# Fitting a nanobody to anti-lipopolysaccharide factor

A tryptophan sits in a loop of anti-lipopolysaccharide factor, its bulky ring flanked by the two smallest amino acids, glycine and alanine. This immune protein of decapod crustaceans is our target, and the binder is a 122-residue nanobody.

Target sequence: MMKAWVLMSVGVMIMMMVSPPDPCNAQGTEALITFIIDKLSGLWDHDEVSFMGHICRFSHSPSFYRWELYYKGKMWCPGWAPFSGNSKTKSRAGAIEHATRDFVKKALENKLITEEEASAWVSN

Starting nanobody: QWQLVESGGGLVQAGGSLRLSCTASGFTVGDHMTGWYRQTAGNEREWVAFITTLGSTVYADSVKGRFTISRDNAKNTVYLQMNSLKPEDTAVYYCATEDPDNPDSSDVFGYWGQGTPVTVSS

Predicted starting complex, target first:
Amino acid sequence: MMKAWVLMSVGVMIMMMVSPPDPCNAQGTEALITFIIDKLSGLWDHDEVSFMGHICRFSHSPSFYRWELYYKGKMWCPGWAPFSGNSKTKSRAGAIEHATRDFVKKALENKLITEEEASAWVSN
Amino acid sequence: QWQLVESGGGLVQAGGSLRLSCTASGFTVGDHMTGWYRQTAGNEREWVAFITTLGSTVYADSVKGRFTISRDNAKNTVYLQMNSLKPEDTAVYYCATEDPDNPDSSDVFGYWGQGTPVTVSS
Repeated sequence: MMKAWVLMSVGVMIMMMVSPPDPCNAQGTEALITFIIDKLSGLWDHDEVSFMGHICRFSHSPSFYRWELYYKGKMWCPGWAPFSGNSKTKSRAGAIEHATRDFVKKALENKLITEEEASAWVSN
Repeated sequence: QWQLVESGGGLVQAGGSLRLSCTASGFTVGDHMTGWYRQTAGNEREWVAFITTLGSTVYADSVKGRFTISRDNAKNTVYLQMNSLKPEDTAVYYCATEDPDNPDSSDVFGYWGQGTPVTVSS
């Protein structure tokens, strides 16, 4: 059986290069959110994703204000979350990224998910 | 067609208890996430508690440990049991149910009851 310090040394070296979040502080929380968003960006299947065992959806639509085109984004998880993530951006790609970030921030703030649960989800 | 009707509000002494009811018609309450909001005069509505379709519950920090949300599918009703009430719990309490198919709205909740006032006197 390999000794725990060998596994910890390899993990530390990898973590330093990847810099995974520490859920115990505000800077670690922002890094955790970024890791969550990066993982989610690769998991979307059209307008759906499985996030922490829940089906979530994304929608975007054009919006006009003072003759300028914006993209409004919404991420929501029917049956689970009492809020949505919302965005208003100049690009379609920004719409999903900002709506996803807004949703994840709300989920952590309202304790729909814990930092420990989210860290475990990101690591799988 | 979808309707929510709250009841059970009233005047209660601090430390007392109330049970609010939210009865749904036109849909099955267990198929949708349902929750409670409250609003004091001059302020925005604040989230209080909700229950998911799977039965999981989440509470605002200000009410955690004192309030309990539950669902009775046979009666198509969601309840909010409010214990150890404080004067700051004084508000109009609204039941709300999600609208899962409204991608153009920034709100998750699309169906609201009329509200039931709760006053906690000191």

Each round changes the best design so far, called the reference, and compares the result with it. Every structure, gain, loss and tie here is a computational estimate, not a measurement. Residues are numbered sequentially along each chain, without an antibody scheme, and CDR1 to CDR3 are the nanobody's binding loops.

## Round 1: T53→N and P103→N

The variant with T53→N in CDR2 and P103→N in CDR3 has a predicted affinity similar to the start's. Neither design can be placed reliably on the target, so there are no contacts to compare. The start remains the reference.

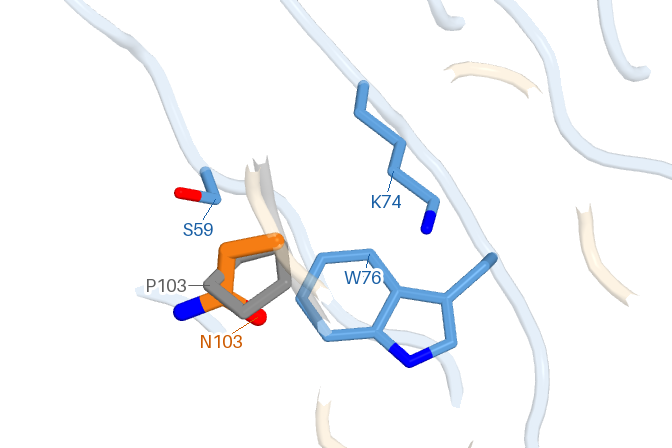
P103→N near target S59, K74 and W76, with the old side chain gray, the new one orange and target residues blue. Throughout, dashed lines are the polar contacts of just the one model drawn; the discussion ignores those that don't recur across predictions.

## Round 2: S106→E

With S106→E in CDR3, the binder's modelled hold on the target tightens. A credible pose now appears, in which the backbone of E106 hydrogen-bonds to target S84 and the residue rests against target N86. Glutamate's longer reach or its carboxylate may suit this polar patch better than serine does. This variant becomes the reference.

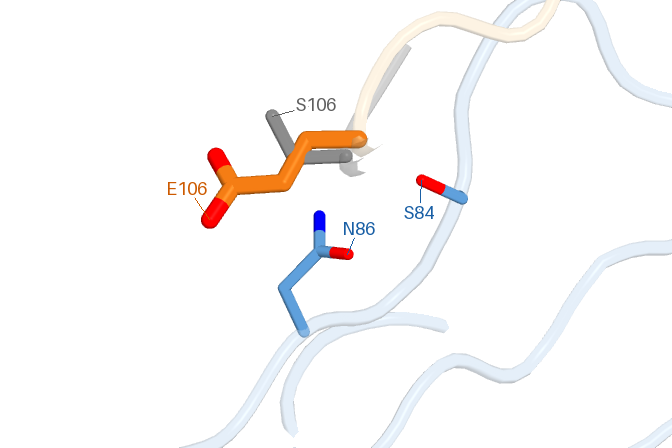
S106→E beside target S84 and N86.

## Round 3: S105→N, V108→A and F109→H

The predicted grip of the variant with S105→N, V108→A and F109→H, all in CDR3, loosens sharply. In the reference, the backbone of S105 bonds to target K74, V108 lies against target P82, F83 and S84, and F109 also meets P82. The variant has no dependable pose. Losing hydrophobic cover around that proline is a plausible cause, though no single change can be blamed.

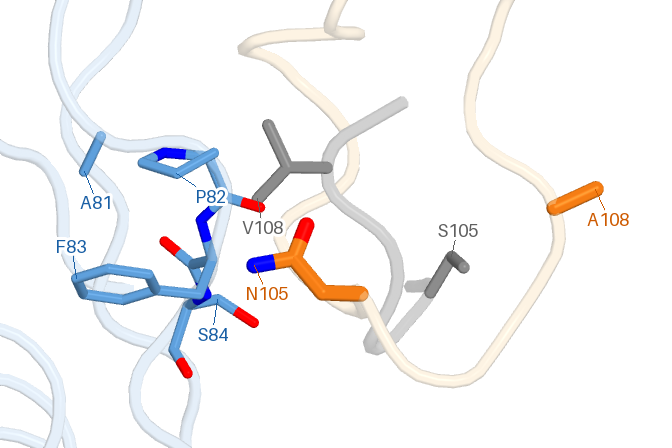
V108→A and S105→N, overlaid on the reference pose, with target A81 through S84.

## Round 4: V58→F, D101→S and E106→L

If the binder is given V58→F in CDR2, with D101→S and E106→L in CDR3, it is expected to bind worse. Its placement becomes uncertain. Binder V58 only grazes target N110 in the reference, but D101 forms a salt bridge with target R57, which serine cannot replace. Leucine also puts hydrocarbon beside the polar target N86. Any of the changes could contribute.

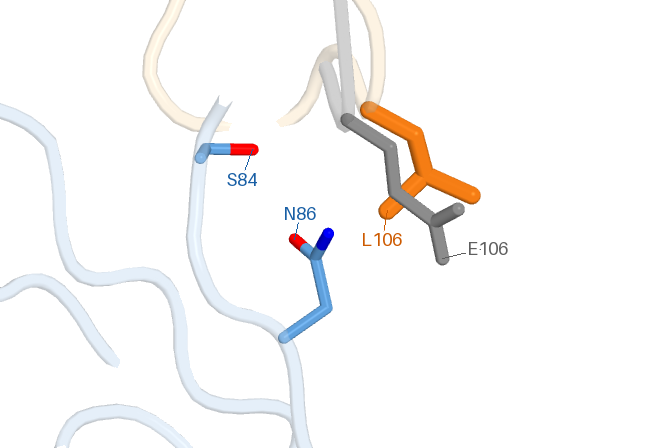
E106→L beside target S84 and N86.

## Round 5: M33→F, P100→M and S105→Y

Against the reference, M33→F in CDR1 with P100→M and S105→Y in CDR3 is computed to bind far more weakly. Binder M33 normally lies across target G79, A81 and P82, and P100 sits against target P78. The backbones of P100 and S105 bond to target W76 and K74, respectively. Larger side chains may crowd this surface, but the variant offers no trustworthy pose to check.

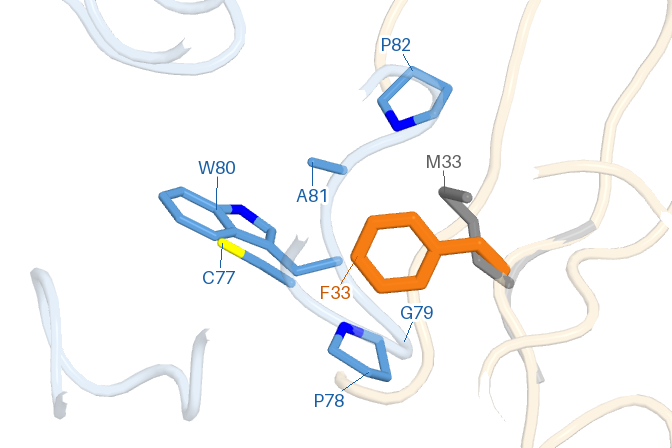
M33→F, overlaid on the reference pose, with target C77 through P82.

## Round 6: E106→A

Variant E106→A has lower predicted affinity than the reference. Glutamate's contacts with target S84 and N86 give way to an unsettled pose. Alanine could in principle make the same backbone hydrogen bond, so the loss suggests that the side chain helps hold CDR3 in place. E106 stays.

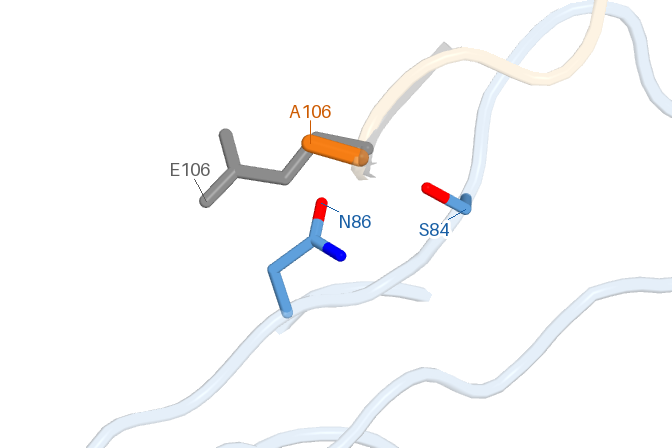
E106→A next to target S84 and N86.

## Round 7: D104→E

With D104→E in CDR3, the computed hold is essentially unchanged. Aspartate has no consistent partner, and the longer glutamate merely brushes target S61. Elsewhere, binder T53 loses a hydrogen bond to the backbone of target G79. Position 104 looks peripheral, and the change is not kept.

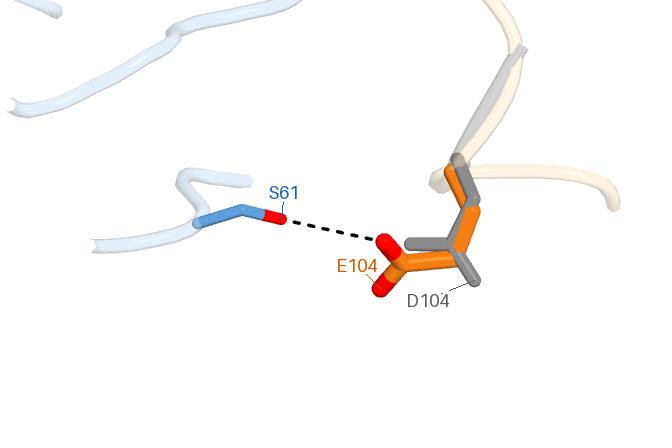
D104→E near target S61.

## Round 8: T52→Q, P103→T and S105→R

The modelled grip of the T52→Q, P103→T and S105→R variant neither tightens nor loosens appreciably. In CDR2, Q52 keeps threonine's contact with the target's loop tryptophan, W80, and adds a hydrogen bond to its backbone. T103 retains proline's contact with target W76 and also reaches S59. R105 preserves the backbone bond to target K74, which evidently does not require serine. Binder T53 again loses its bond to target G79, perhaps offsetting the additions. The reference stands.

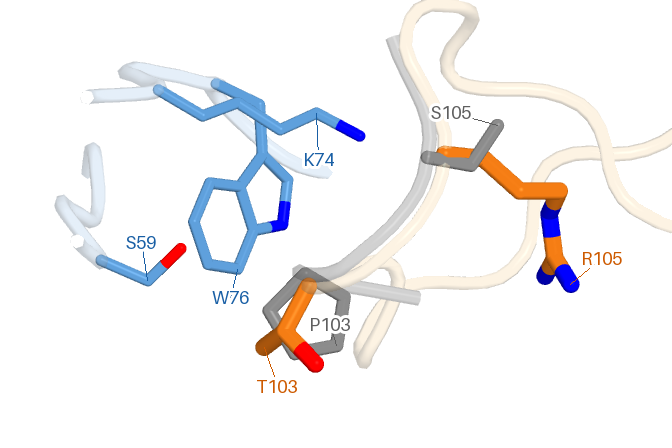
P103→T and S105→R with target S59, K74 and W76.

## Round 9: V58→Q and E98→V

Given V58→Q and the CDR3 change E98→V, the binder is expected to bind much worse. In the reference, V58 skims target N110, while E98 lies against target P78 and hydrogen-bonds to the backbone of G79. Valine's side chain cannot make that bond. This may explain the drop, although the variant has no clear pose and Q58 could share responsibility.

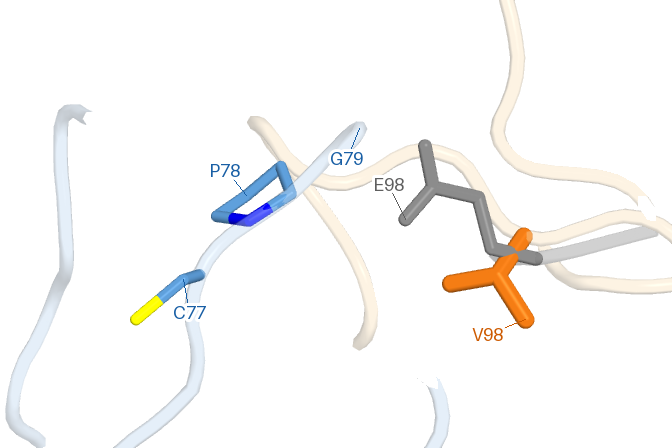
E98→V, overlaid on the reference pose, with target C77, P78 and G79.

## Round 10: M33→Q and E106→A

Compared with the reference, M33→Q with E106→A gives far weaker predicted binding. No reliable pose remains. E106→A alone costs less in round 6, so glutamine appears to add damage of its own. It is close to methionine in size, but its polar amide probably suits the nonpolar target G79, A81 and P82 poorly.

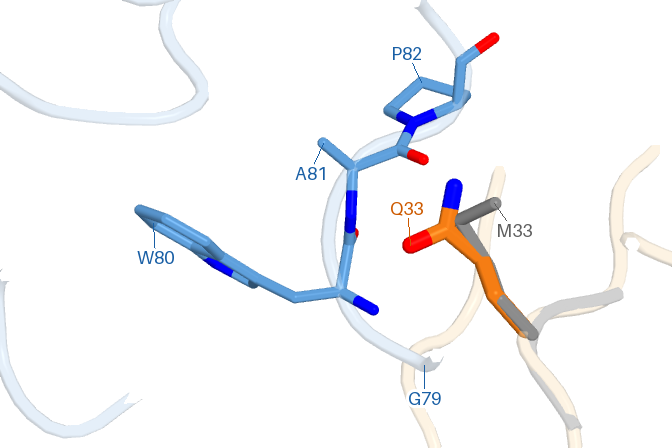
M33→Q, overlaid on the reference pose, with target G79 through P82.

## Round 11: N102→G and S105→D

The variant carrying N102→G and S105→D in CDR3 has lower computed affinity. Both original residues bond to target K74 through their backbones, and the variant cannot be positioned with confidence. Glycine may make the loop too flexible, or aspartate may disturb an already acidic stretch. Adding a negative charge near a lysine does not guarantee a gain.

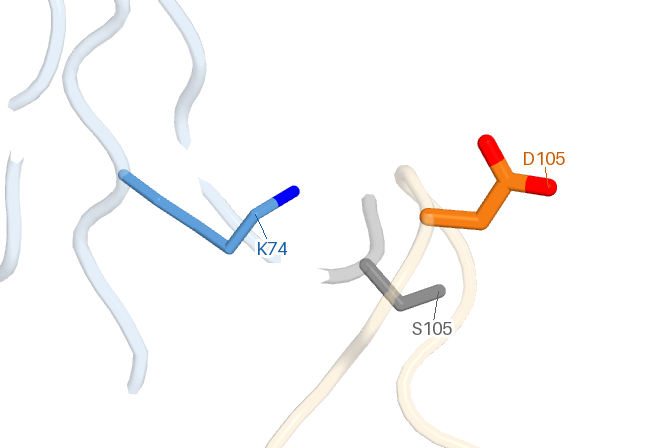
S105→D near target K74.

## Round 12: T52→D, V58→G and E106→I

With T52→D, V58→G and E106→I, the predicted hold loosens greatly. Judging from the reference, since the variant's pose is unresolved, these changes put a charge against target W80, remove a light touch on target N110 and set a branched hydrocarbon beside target N86. Their effects cannot be separated, and the round 2 design remains the reference.

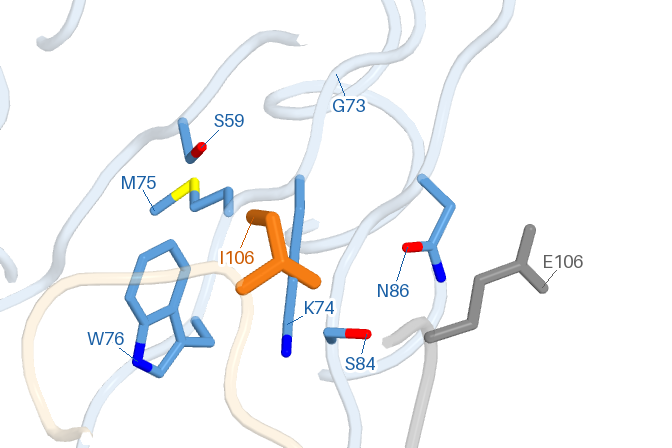
E106→I, overlaid on the reference pose, with target residues including K74, W76, S84 and N86.

## Round 13: V58→L and E98→D

The modelled grip of the V58→L and E98→D variant tightens. Where valine only grazes target N110, leucine settles against target L112, a natural hydrophobic pairing. The shorter D98 keeps the bond to the backbone of target G79 but gives up contact with P78, and binder M33 loses target A81. The leucine contact is the likelier source of the gain, though it is not tested alone. Both changes enter the reference.

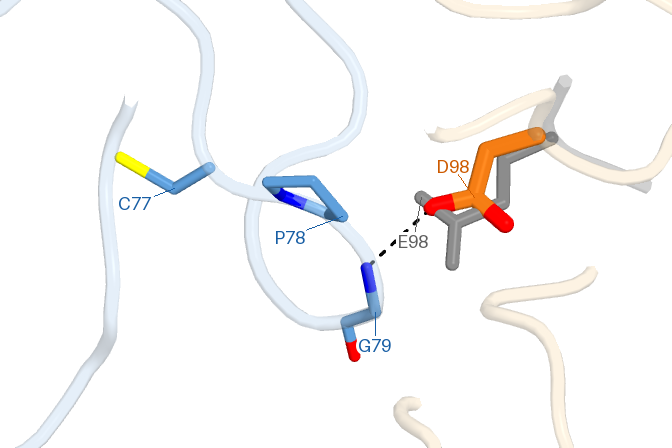
E98→D beside target C77, P78 and G79.

## Round 14: T52→N

If the binder is given T52→N, it is expected to bind about as well as before. Asparagine stays against target W80 and adds a hydrogen bond to its backbone, while binder M33 regains target A81. The new bond may do little more than replace one with water. The reference keeps T52.

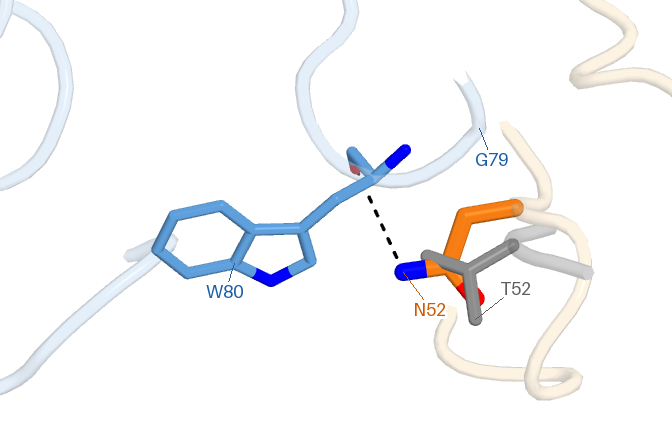
T52→N beside target G79 and W80.

## Round 15: T52→N, S56→T and D98→E

Set against the reference, T52→N with S56→T and D98→E is predicted to bind more strongly. N52 again bonds to the backbone of target W80, and the restored E98 recovers target P78. Position 56 in CDR2 makes no lasting contact before or after.

Nearby, binder M33 gains target W80 and A81, and N102 bonds to target S59, while the backbones of binder N102 and D107 release target K74. Since T52→N alone is neutral, the gain seems to need at least one of its companions. All three are carried forward.

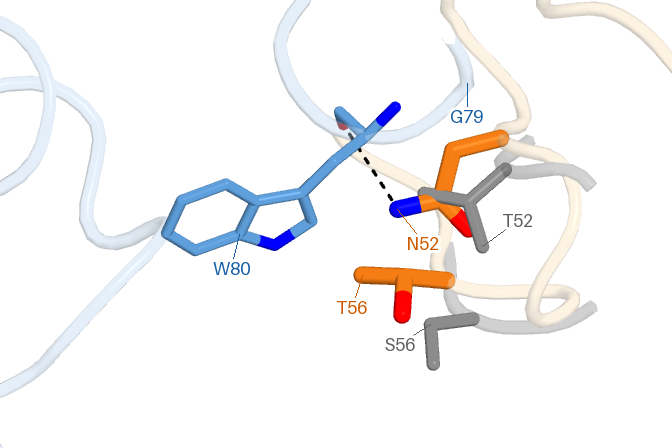
T52→N and S56→T with target G79 and W80.

## Round 16: M33→W, F50→L and P103→Y

The M33→W, F50→L and P103→Y variant has far lower predicted affinity. In the reference, M33 spans target G79 through P82, and F50 in CDR2 leans on that same proline. Binder P103 rests on target W76, its backbone bonded to K74. The variant has no convincing pose. Large rings may overfill positions 33 and 103, while leucine removes an aromatic face well suited to proline.

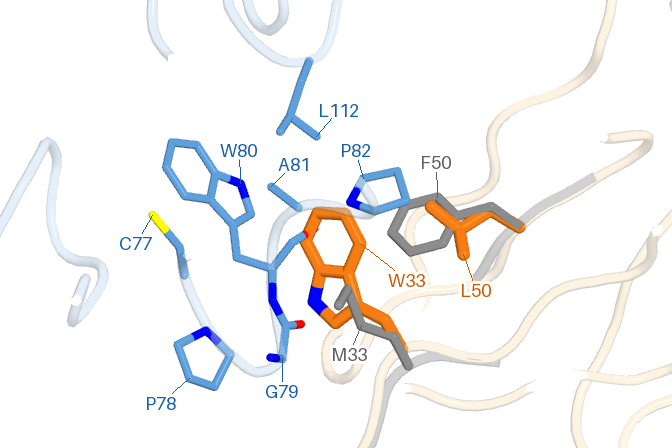
M33→W and F50→L, overlaid on the reference pose, with target C77 through P82 and L112.

## Round 17: M33→V, E106→D and F109→M

With M33→V, E106→D and F109→M, the computed hold tightens. Compact, nonpolar V33 keeps target G79, W80 and P82, though not A81. D106 retains the bond to target S84, adds a backbone-to-backbone bond there and hydrogen-bonds to target N86, which glutamate only rests against. M109 has just a faint contact with target P82, where phenylalanine sits snugly. Better hydrogen bonding may outweigh the lost packing, but the credit belongs to the whole set, which joins the reference.

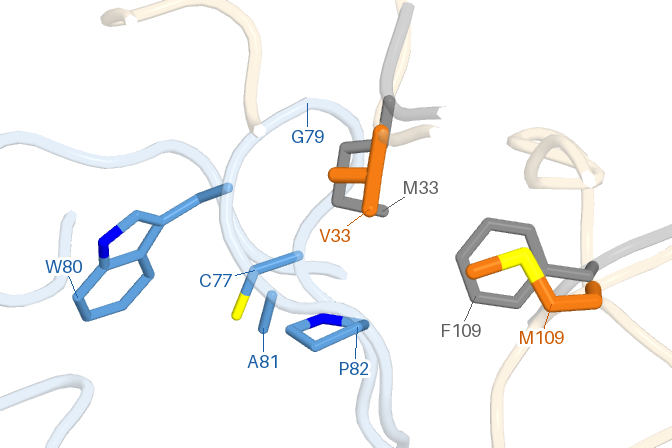
M33→V and F109→M with target residues including G79, W80 and P82.

## Round 18: L58→E and N102→D

The predicted grip of the L58→E and N102→D variant loosens sharply. Binder L58 lies against target P82 and L112, and N102 bonds to target S59 while touching W76. Neither replacement keeps a stable contact. The pose shifts, costing binder P103 its bond to target K74, and D106 its backbone-to-backbone bond with target S84 and its bond to N86. Burying new charges against nonpolar surfaces is probably costly. Neither change is kept.

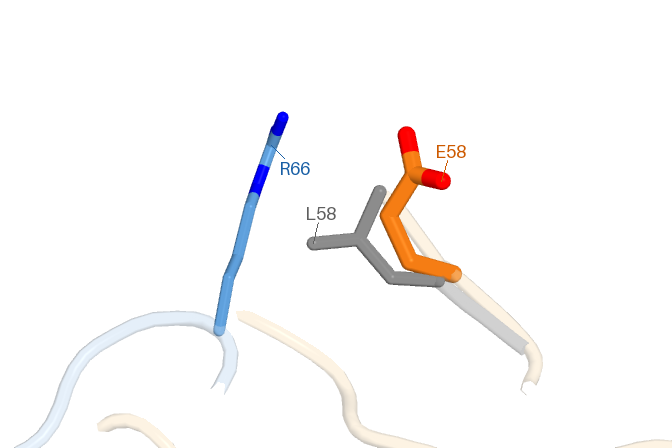
L58→E near target R66, with the old binder overlaid on the new pose.

## What this target wants

The best design overall comes from round 17, with far stronger predicted binding than the start and a confidently modelled interface. It carries M33→V, T52→N, S56→T, V58→L, S106→D and F109→M.

Final nanobody: QWQLVESGGGLVQAGGSLRLSCTASGFTVGDHVTGWYRQTAGNEREWVAFINTLGTTLYADSVKGRFTISRDNAKNTVYLQMNSLKPEDTAVYYCATEDPDNPDSDDVMGYWGQGTPVTVSS

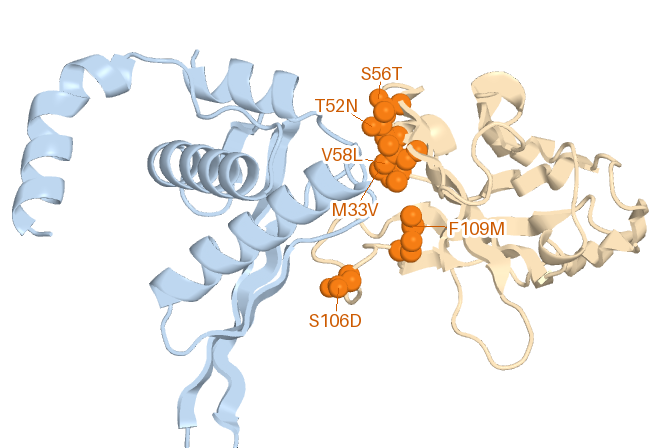
The final complex, with the target pale blue, the binder pale orange and side chains that differ from the start as orange spheres.

The predictions favor hydrophobic cover for the target loop around W80 and P82. Binder V33, F50, L58 and V108 all meet that proline, and L58 also reaches target L112. Position 33 suits a nonpolar side chain of modest bulk, such as valine or methionine. Polar binder residues N52, T53 and E98 hydrogen-bond to the loop's backbone, with some latitude at positions 52 and 98.

Along the neighboring strands, the models favor a CDR3 with well-placed acids: D101 opposite target R57, and aspartate or glutamate at 106 beside target S84 and N86. Binder P100, N102 and P103 gather around target W76, while position 104 tolerates either acid.

The predictions argue against alanine at binder position 106 and glutamine at 33. With less certainty, because these changes come in groups, they also disfavor aromatic rings at 33, large hydrophobic residues at 106, trimming V108, removing the acid at 98 or 101, and adding negative charge at 58 or 102.